User: Which surface does this nanobody cover on the flagellar protein FliJ from Sporolactobacillus?

Target: MGESYLDQLGNFLGIGVTTKERKRAKYQQLYQKLSMYVSQAEHDLTQINRMISSYSEVHVTKTKIPGIEFSASRQQVDERLQAKQKLLKNKLSEARTAKAQAKRAYEQYKHLAAEEDRKKR

Starting binder: QVQLQESGGGLVQAGGSLRLSCAASGSLEDFSIVGWYRQAPGKQRELVAVILFMIINYADSVKGRFTISRDNAKNTVYLQMDSLRPEDTAVYYCNAGDILNSKEQYWGQGTQVTVSS

Folding the sequences together gives this model.
């Protein structure tokens, strides 16, 4: 695992060393963007789950599935859907963890920035 | 194990453009973060542009001039560099990794970009 997720997230996003108020703002923005990504990924996963369930209940169908290129047999379509499901599940798990850490960082730096401002006055 | 190979560097006059490419031997879509870093002689490596999931971030010094993109079908990430300045002279490195595990990071060999005045 290495360093804390907070440090890793900051390093990869290049928010580096800066004031506590700027860190607060950057982590707030990151939390908002990750929240949007998580919501979209949850919606996409629900759609994929529905397609997998519907496909397995029908013997033979020529239903076009949005975002999936149909050039293969029924078995190949199933494998592509399940691969997409697994990839999205893994990414969603990572994104939820990153979202939680961004929220904690935002709250931490909100508090630290407020303390810093009081001490300066 | 993924290998990353940069290409597209070279010598260009100030104001010019270059497009860097980073080809991966495996699926780049599996990584939560992919991006470009650069290192000028005598300086620390710095972030240039990164994609975290679908979130794009740029260093302030390149915002508006550089554009990162990726083509998952080709397992390639690109850096379009416009309005180049002598200060952009550096070795540019491609990086891919897992945001939750800093030990799973892969780096390319780097490609030299030189911007003459």
């Amino acid at each position: 695992m290495g360093e804390s997720y907070l440090d890793q997230l900051g390093n990869f996003l290049g928010i580096g060393v800066t004031t506590k108020e700027r860190k607060r703002a950057k982590y707030q923005q990151l939390y908002q963007k990750l929240s949007m990504y998580v919501s979209q990924a949850e919606h996409d996963l629900t759609q994929i789950n529905r397609m997998i369930s519907s496909y397995s209940e029908v013997h033979v169908t020529k239903t076009k599935i949005p975002g999936i290129e149909f050039s293969a047999s029924r078995q190949q379509v199933d494998e592509r859907l399940q691969a997409k499901q697994k990839l999205l599940k893994n990414k969603l798990s990572e994104a939820r963890t990153a979202k939680a850490q961004a929220k904690r960082a935002y709250e931490q730096y909100k508090h630290l920035a407020a303390e810093e401002d009081r001490k300066k006055r | 194990q993924v290998q990353l190979q940069e290409s597209g560097g070279g010598l260009v006059q100030a104001g010019g453009s270059l497009r860097l490419s980073c080809a991966a031997s495996g699926s780049l879509e599996d990584f939560s973060i992919v991006g470009w870093y650069r290192q000028a002689p005598g300086k620390q490596r710095e972030l240039v542009a990164v994609i975290l999931f679908m979130i794009i971030n740029y260093a302030d010094s390149v915002k508006g001039r550089f554009t990162i993109s990726r083509d998952n079908a080709k397992n390639t990430v690109y850096l379009q560099m416009d309005s180049l300045r002598p200060e952009d002279t550096a070795v540019y490195y491609c990086n891919a990794g897992d945001i939750l595990n800093s030990k799973e990071q892969y780096w390319g060999q780097g490609t030299q970009v030189t911007v003459s005045s």

Reply: It covers a mostly helical surface, where the target's hydrophobic Leu9, Phe12, Leu13, Leu34 and Tyr37 lie alongside its charged Lys33, Lys91 and Glu94. All three binder CDR loops take part. Numbering is sequential along each chain rather than by an antibody scheme. Every structure and binding outcome here is computed, not measured.

The starting binder is the first template, and a design that scores above the template replaces it.

User: What does the binder swap Ser32→Gly do?

Reply: It is predicted to weaken binding greatly. Ser32 in CDR1 only grazes the target's Glu94, and the glycine design has no reliable pose. So faint a contact hardly explains the loss, though glycine may loosen the loop.

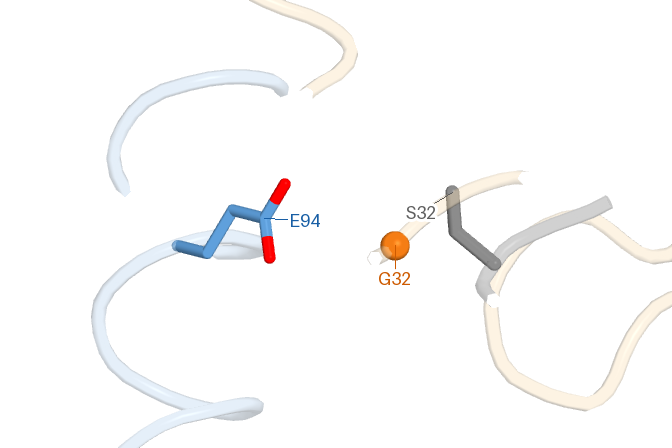
Ser32→Gly beside target Glu94, with the old side chain gray, the new one orange and target residues blue. Each close-up shows one of several predicted models, with close polar atoms joined by dashes; a bond that most other predictions lack is treated as absent in the text.

User: How about Phe53→Met, Asn95→Tyr and Leu100→Ala?

Reply: This design scores far below the template. Phe53 in CDR2 rests against target Leu34, Tyr37, Glu94 and Ala95. In CDR3, Leu100 meets target Tyr5, Glu94 and Thr97, while Asn95 brushes target Phe12. The new contacts are uncertain, and no single swap can be blamed.

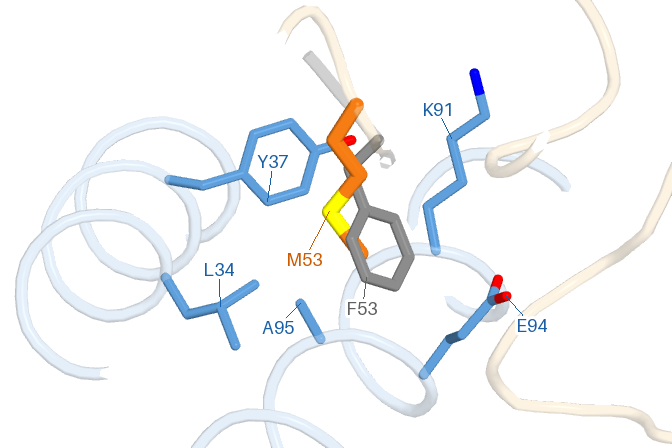
Phe53→Met among target Leu34, Tyr37, Lys91, Glu94 and Ala95.

User: And Phe53→Trp, Met54→Leu and Ile55→Met, all in CDR2?

Reply: The design is less likely to bind, by the model. Next to Phe53, the template's Met54 lies on target Tyr37, and its Ile55 on target Lys33 and Leu34. No dependable pose emerges, but since the replacements stay hydrophobic, shape may matter.

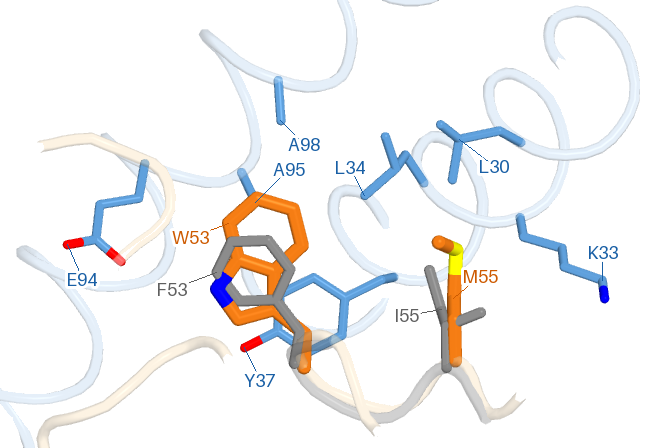
Phe53→Trp and Ile55→Met laid onto the template's pose, near target Lys33, Leu34 and Tyr37.

User: What about Phe53→Leu with Asn95→Ile?

Reply: The pair is predicted to destabilize the complex severely. It removes a ring beside target Tyr37 and a polar group near target Phe12. Without a trustworthy pose, contacts cannot say which matters.

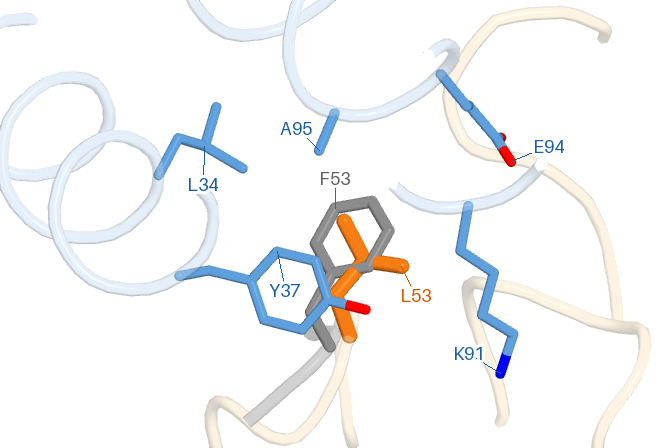
Phe53→Leu near target Leu34, Tyr37 and Ala95.

User: What happens with Glu29→Met, Asn57→Phe and Ile99→Val?

Reply: The design scores level with the template, which stays. In CDR1, Met29 gives up a salt bridge to target Lys84. In CDR2, Phe57 covers target Leu13, Leu30 and Lys33, where asparagine only skims Leu13. The pose shifts, and Val99 in CDR3 trades target Leu9 and Phe12 for Tyr5 and Leu6. Gains and losses may cancel.

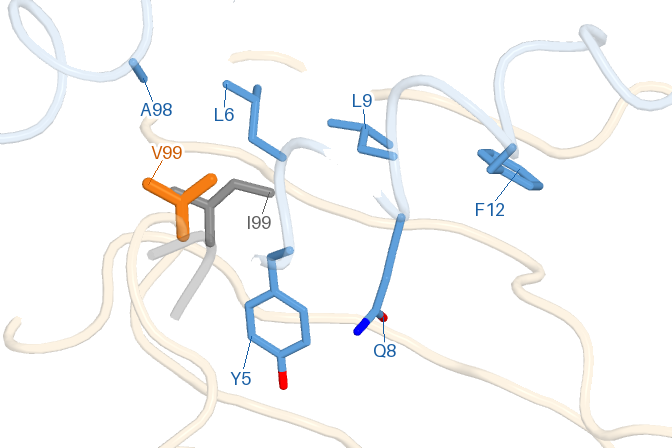
Ile99→Val with target Tyr5, Leu6, Leu9 and Phe12.

User: And Phe53→Ile, Ile55→Pro and Ser102→Arg?

Reply: They are computed to be unfavorable. The template's Phe53 and Ile55 both touch target Leu34, and its Ser102 in CDR3 touches target Gln8. Proline might distort CDR2, but the design cannot be placed with confidence.

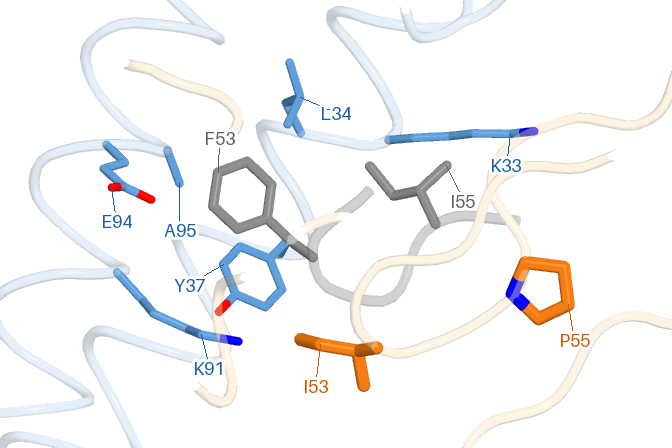
Phe53→Ile and Ile55→Pro laid onto the template's pose, by target Lys33, Leu34 and Tyr37.

User: How do Ile33→Asn and Ile55→Glu fare?

Reply: They are predicted to weaken binding sharply. Ile33 in CDR1 sits on target Phe12, and binder Ile55 on target Lys33 and Leu34. Polar replacements plausibly suit this greasy surface poorly, although their contacts remain unresolved.

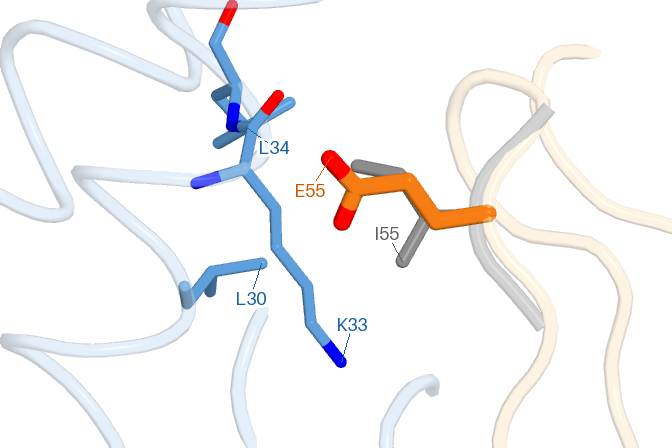
Ile55→Glu laid onto the template's pose, near target Leu30, Lys33 and Leu34.

User: What of Phe53→Leu, Asn57→Glu and Ser102→Ile?

Reply: Predicted binding is about unchanged, so the template stays. Leu53 keeps target Tyr37 and Ala95 but exchanges Leu34 and Glu94 for Lys91. Glu57 forms a salt bridge with target Lys33, and Ile102 reaches beyond target Gln8 to Leu9 and Phe12, which binder Ile99 releases. In this company, position 53 can do without a ring.

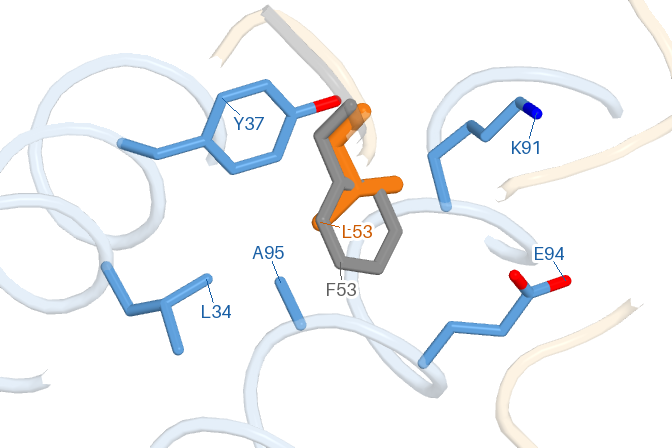
Phe53→Leu among target Leu34, Tyr37, Lys91, Glu94 and Ala95.

User: What does Phe31→Asp do alone?

Reply: It makes the design far less likely to bind, by the model. Phe31 in CDR1 has only glancing contact with target Lys91, and the variant finds no convincing pose. Contacts do not explain this; perhaps the ring supports the loop's shape.

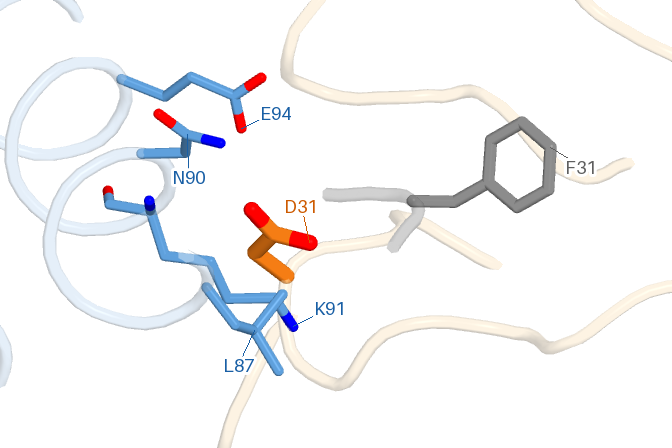
Phe31→Asp laid onto the template's pose, near target Leu87, Asn90, Lys91 and Glu94.

User: And Met54→Gln?

Reply: It is predicted to strengthen binding, and this design becomes the template. Both side chains lie against target Tyr37, so the contacts offer no clear reason. An amide may suit a partly exposed spot better.

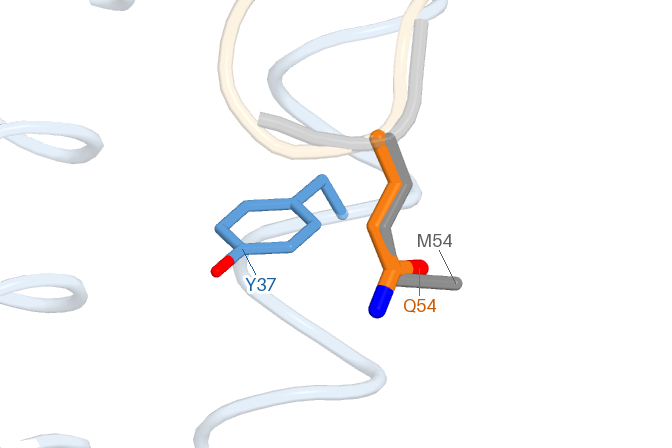
Met54→Gln against target Tyr37.

User: What about Glu29→Tyr, Ile51→Met and Leu100→Asn?

Reply: This design scores below the new template. Tyr29 adds packing against target Lys91, and position 51 in CDR2 makes no lasting contact either way. Asn100 keeps target Thr97 but loses Glu94. That loss could contribute, as could a change within the binder.

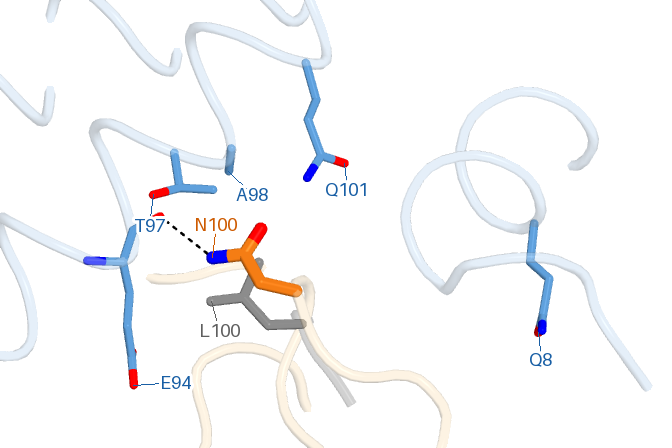
Leu100→Asn near target Glu94, Thr97 and Ala98.

User: How about Phe53→Leu, Asp98→Gly and Leu100→Ser?

Reply: Together they are predicted to stabilize the complex, and all join the template. Leu53 again meets target Tyr37, Lys91 and Ala95. Gly98 removes a CDR3 negative charge near target Glu94, while Ser100 gives up most of leucine's packing. Binder Ile99 moves from target Leu9 to Ala98. Relief of repulsion is a plausible cause, though no swap is isolated.

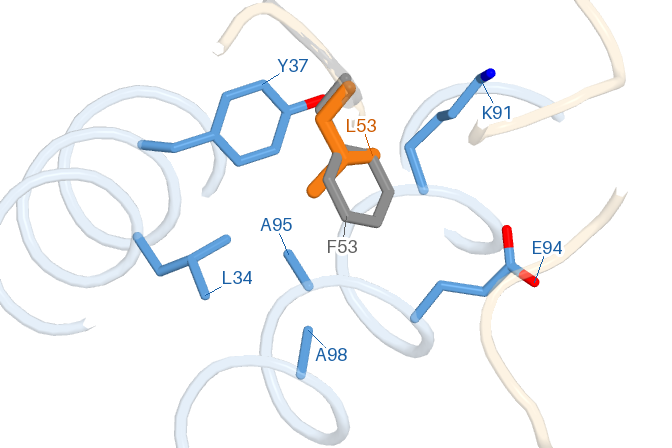
Phe53→Leu with target Tyr37, Lys91, Ala95 and Ala98.

User: What does Ile33→Pro do?

Reply: It is computed to be highly unfavorable. Isoleucine's packing against target Phe12 disappears, and proline scarcely reaches target Tyr5 and Leu9. The binder shifts: its Asp30 gains a salt bridge to target Lys91, but its Glu29 and Phe31 lose backbone hydrogen bonds to that residue. Proline may reshape CDR1.

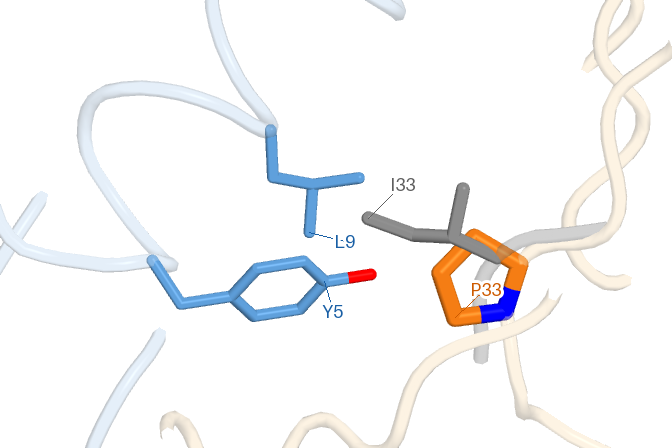
Ile33→Pro near target Tyr5 and Leu9, with the old binder laid onto the new pose.

User: And Ser32→Trp, Leu53→Tyr and Asn95→Ser?

Reply: The design scores far below the template. Trp32 replaces serine's hydrogen bond to target Glu94 with broad packing, including target Tyr37 and Ala95. Tyr53 leaves those residues and hydrogen bonds to target Asp44, while Ser95 loses touch with target Phe12. The shifted binder sheds contacts at target Leu13 and Gly14, suggesting that the added bulk pushes it out of place.

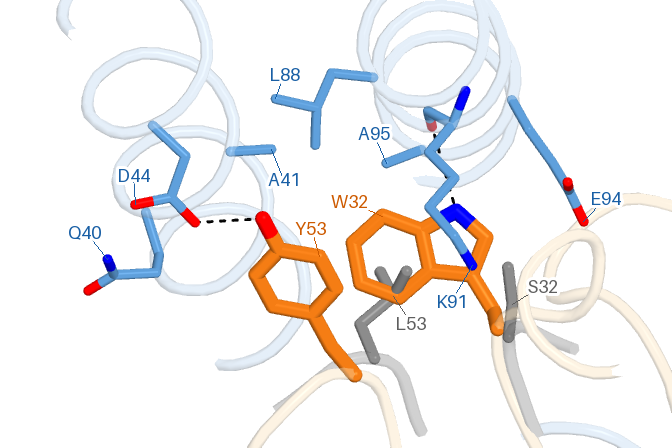
Leu53→Tyr and Ser32→Trp near target Gln40, Asp44, Lys91 and Glu94.

User: What happens with Val50→Ala and Ile99→Val?

Reply: The design is more likely to bind, by the model, and becomes the template. Position 50 in CDR2 moves from target Leu13 to Phe12, as does binder Leu52, while binder Ile33 leaves Phe12. Val99 keeps target Ala98 and the backbone hydrogen bond to Glu94, adding one to Gln101 and packing against Thr97. The binder's own framework Tyr37 now hydrogen bonds to the backbone of target Asn11. Smaller side chains may allow closer seating.

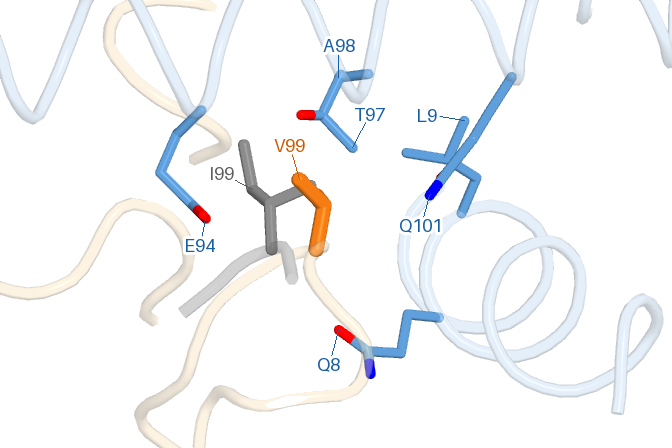
Ile99→Val with target Glu94, Thr97, Ala98 and Gln101.

User: How does Lys103→Arg fare?

Reply: It is computed to be roughly neutral and is not kept. Lys103 in CDR3 leans on target Glu94, whereas arginine has no steady partner, so that contact appears to matter little.

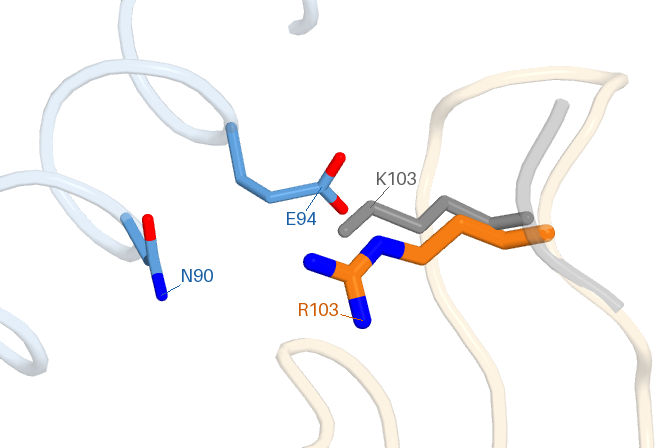
Lys103→Arg near target Asn90 and Glu94.

User: What about Leu52→Val?

Reply: It is predicted to weaken binding greatly. Leu52 in CDR2 spans target Phe12 and Leu34, but the shorter valine reaches only Phe12. Binder Ile55 also loses its contact with that ring. Leucine's reach seems to hold this hydrophobic cluster together.

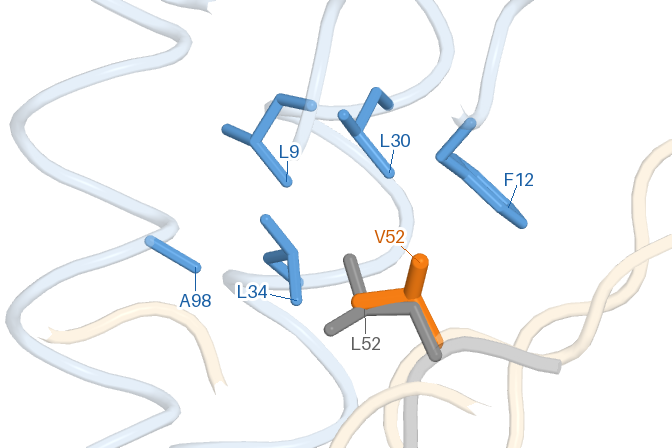
Leu52→Val among target Leu9, Phe12, Leu30 and Leu34.

User: And Leu52→Arg?

Reply: It is predicted to destabilize the complex strongly. Arginine keeps target Phe12 and gains a salt bridge to Glu94, but loses Leu34. The pose shifts, breaking the hydrogen bond from binder Tyr37 to target Asn11. A charge pair apparently cannot replace leucine's fit.

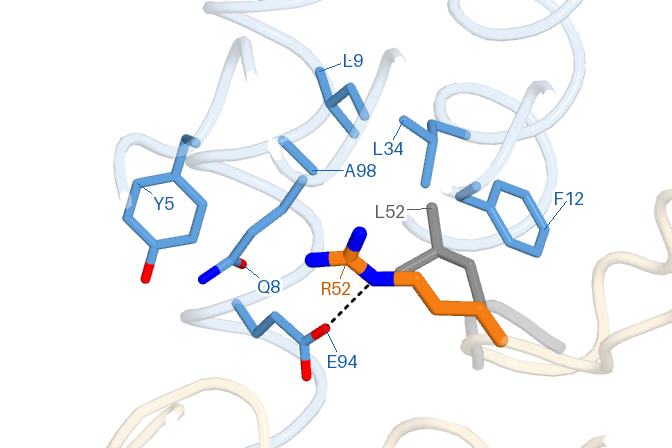
Leu52→Arg with target Phe12, Leu34 and Glu94.

User: Which design comes out best overall?

Reply: The one carrying Val50→Ala, Phe53→Leu, Met54→Gln, Asp98→Gly, Ile99→Val and Leu100→Ser. It scores far above the start, with a confidently predicted interface.

Final binder: QVQLQESGGGLVQAGGSLRLSCAASGSLEDFSIVGWYRQAPGKQRELVAAILLQIINYADSVKGRFTISRDNAKNTVYLQMDSLRPEDTAVYYCNAGGVSNSKEQYWGQGTQVTVSS

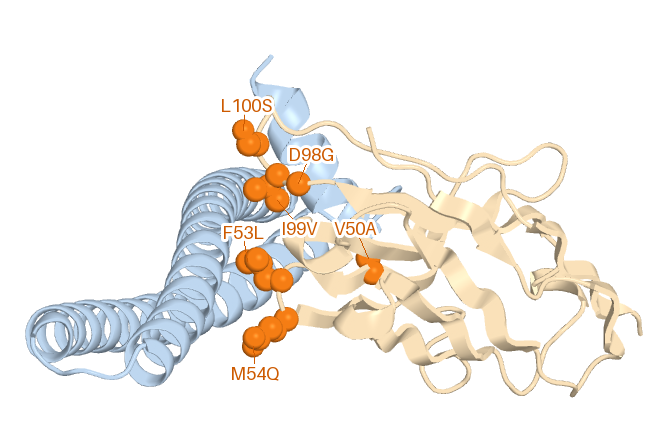
The whole final complex, with the target pale blue, the binder pale orange and side chains that differ from the start as orange spheres.

User: So what does this target want from a binder?

Reply: The predictions favor a hydrophobic CDR2 of moderate bulk. The clearest case is Leu52, bridging target Phe12 and Leu34. Beside it, Ile55 covers target Phe12, Leu30, Lys33 and Leu34, and a small Ala50 also meets that phenylalanine. Leu53 and the polar Gln54 share target Tyr37.

In CDR1, they favor keeping Phe31, with its backbone hydrogen bond to target Lys91, and Ser32, which hydrogen bonds to target Glu94. In CDR3, they favor small, uncharged residues at 98 to 100, with Val99 against target Thr97 and Ala98, although that evidence comes from combined swaps.

They argue against shortening or charging binder position 52, and against aspartate at 31, glycine at 32 or proline at 33. Less certainly, they disfavor large rings at both 32 and 53, and an acidic residue at 98 facing the target's Glu94.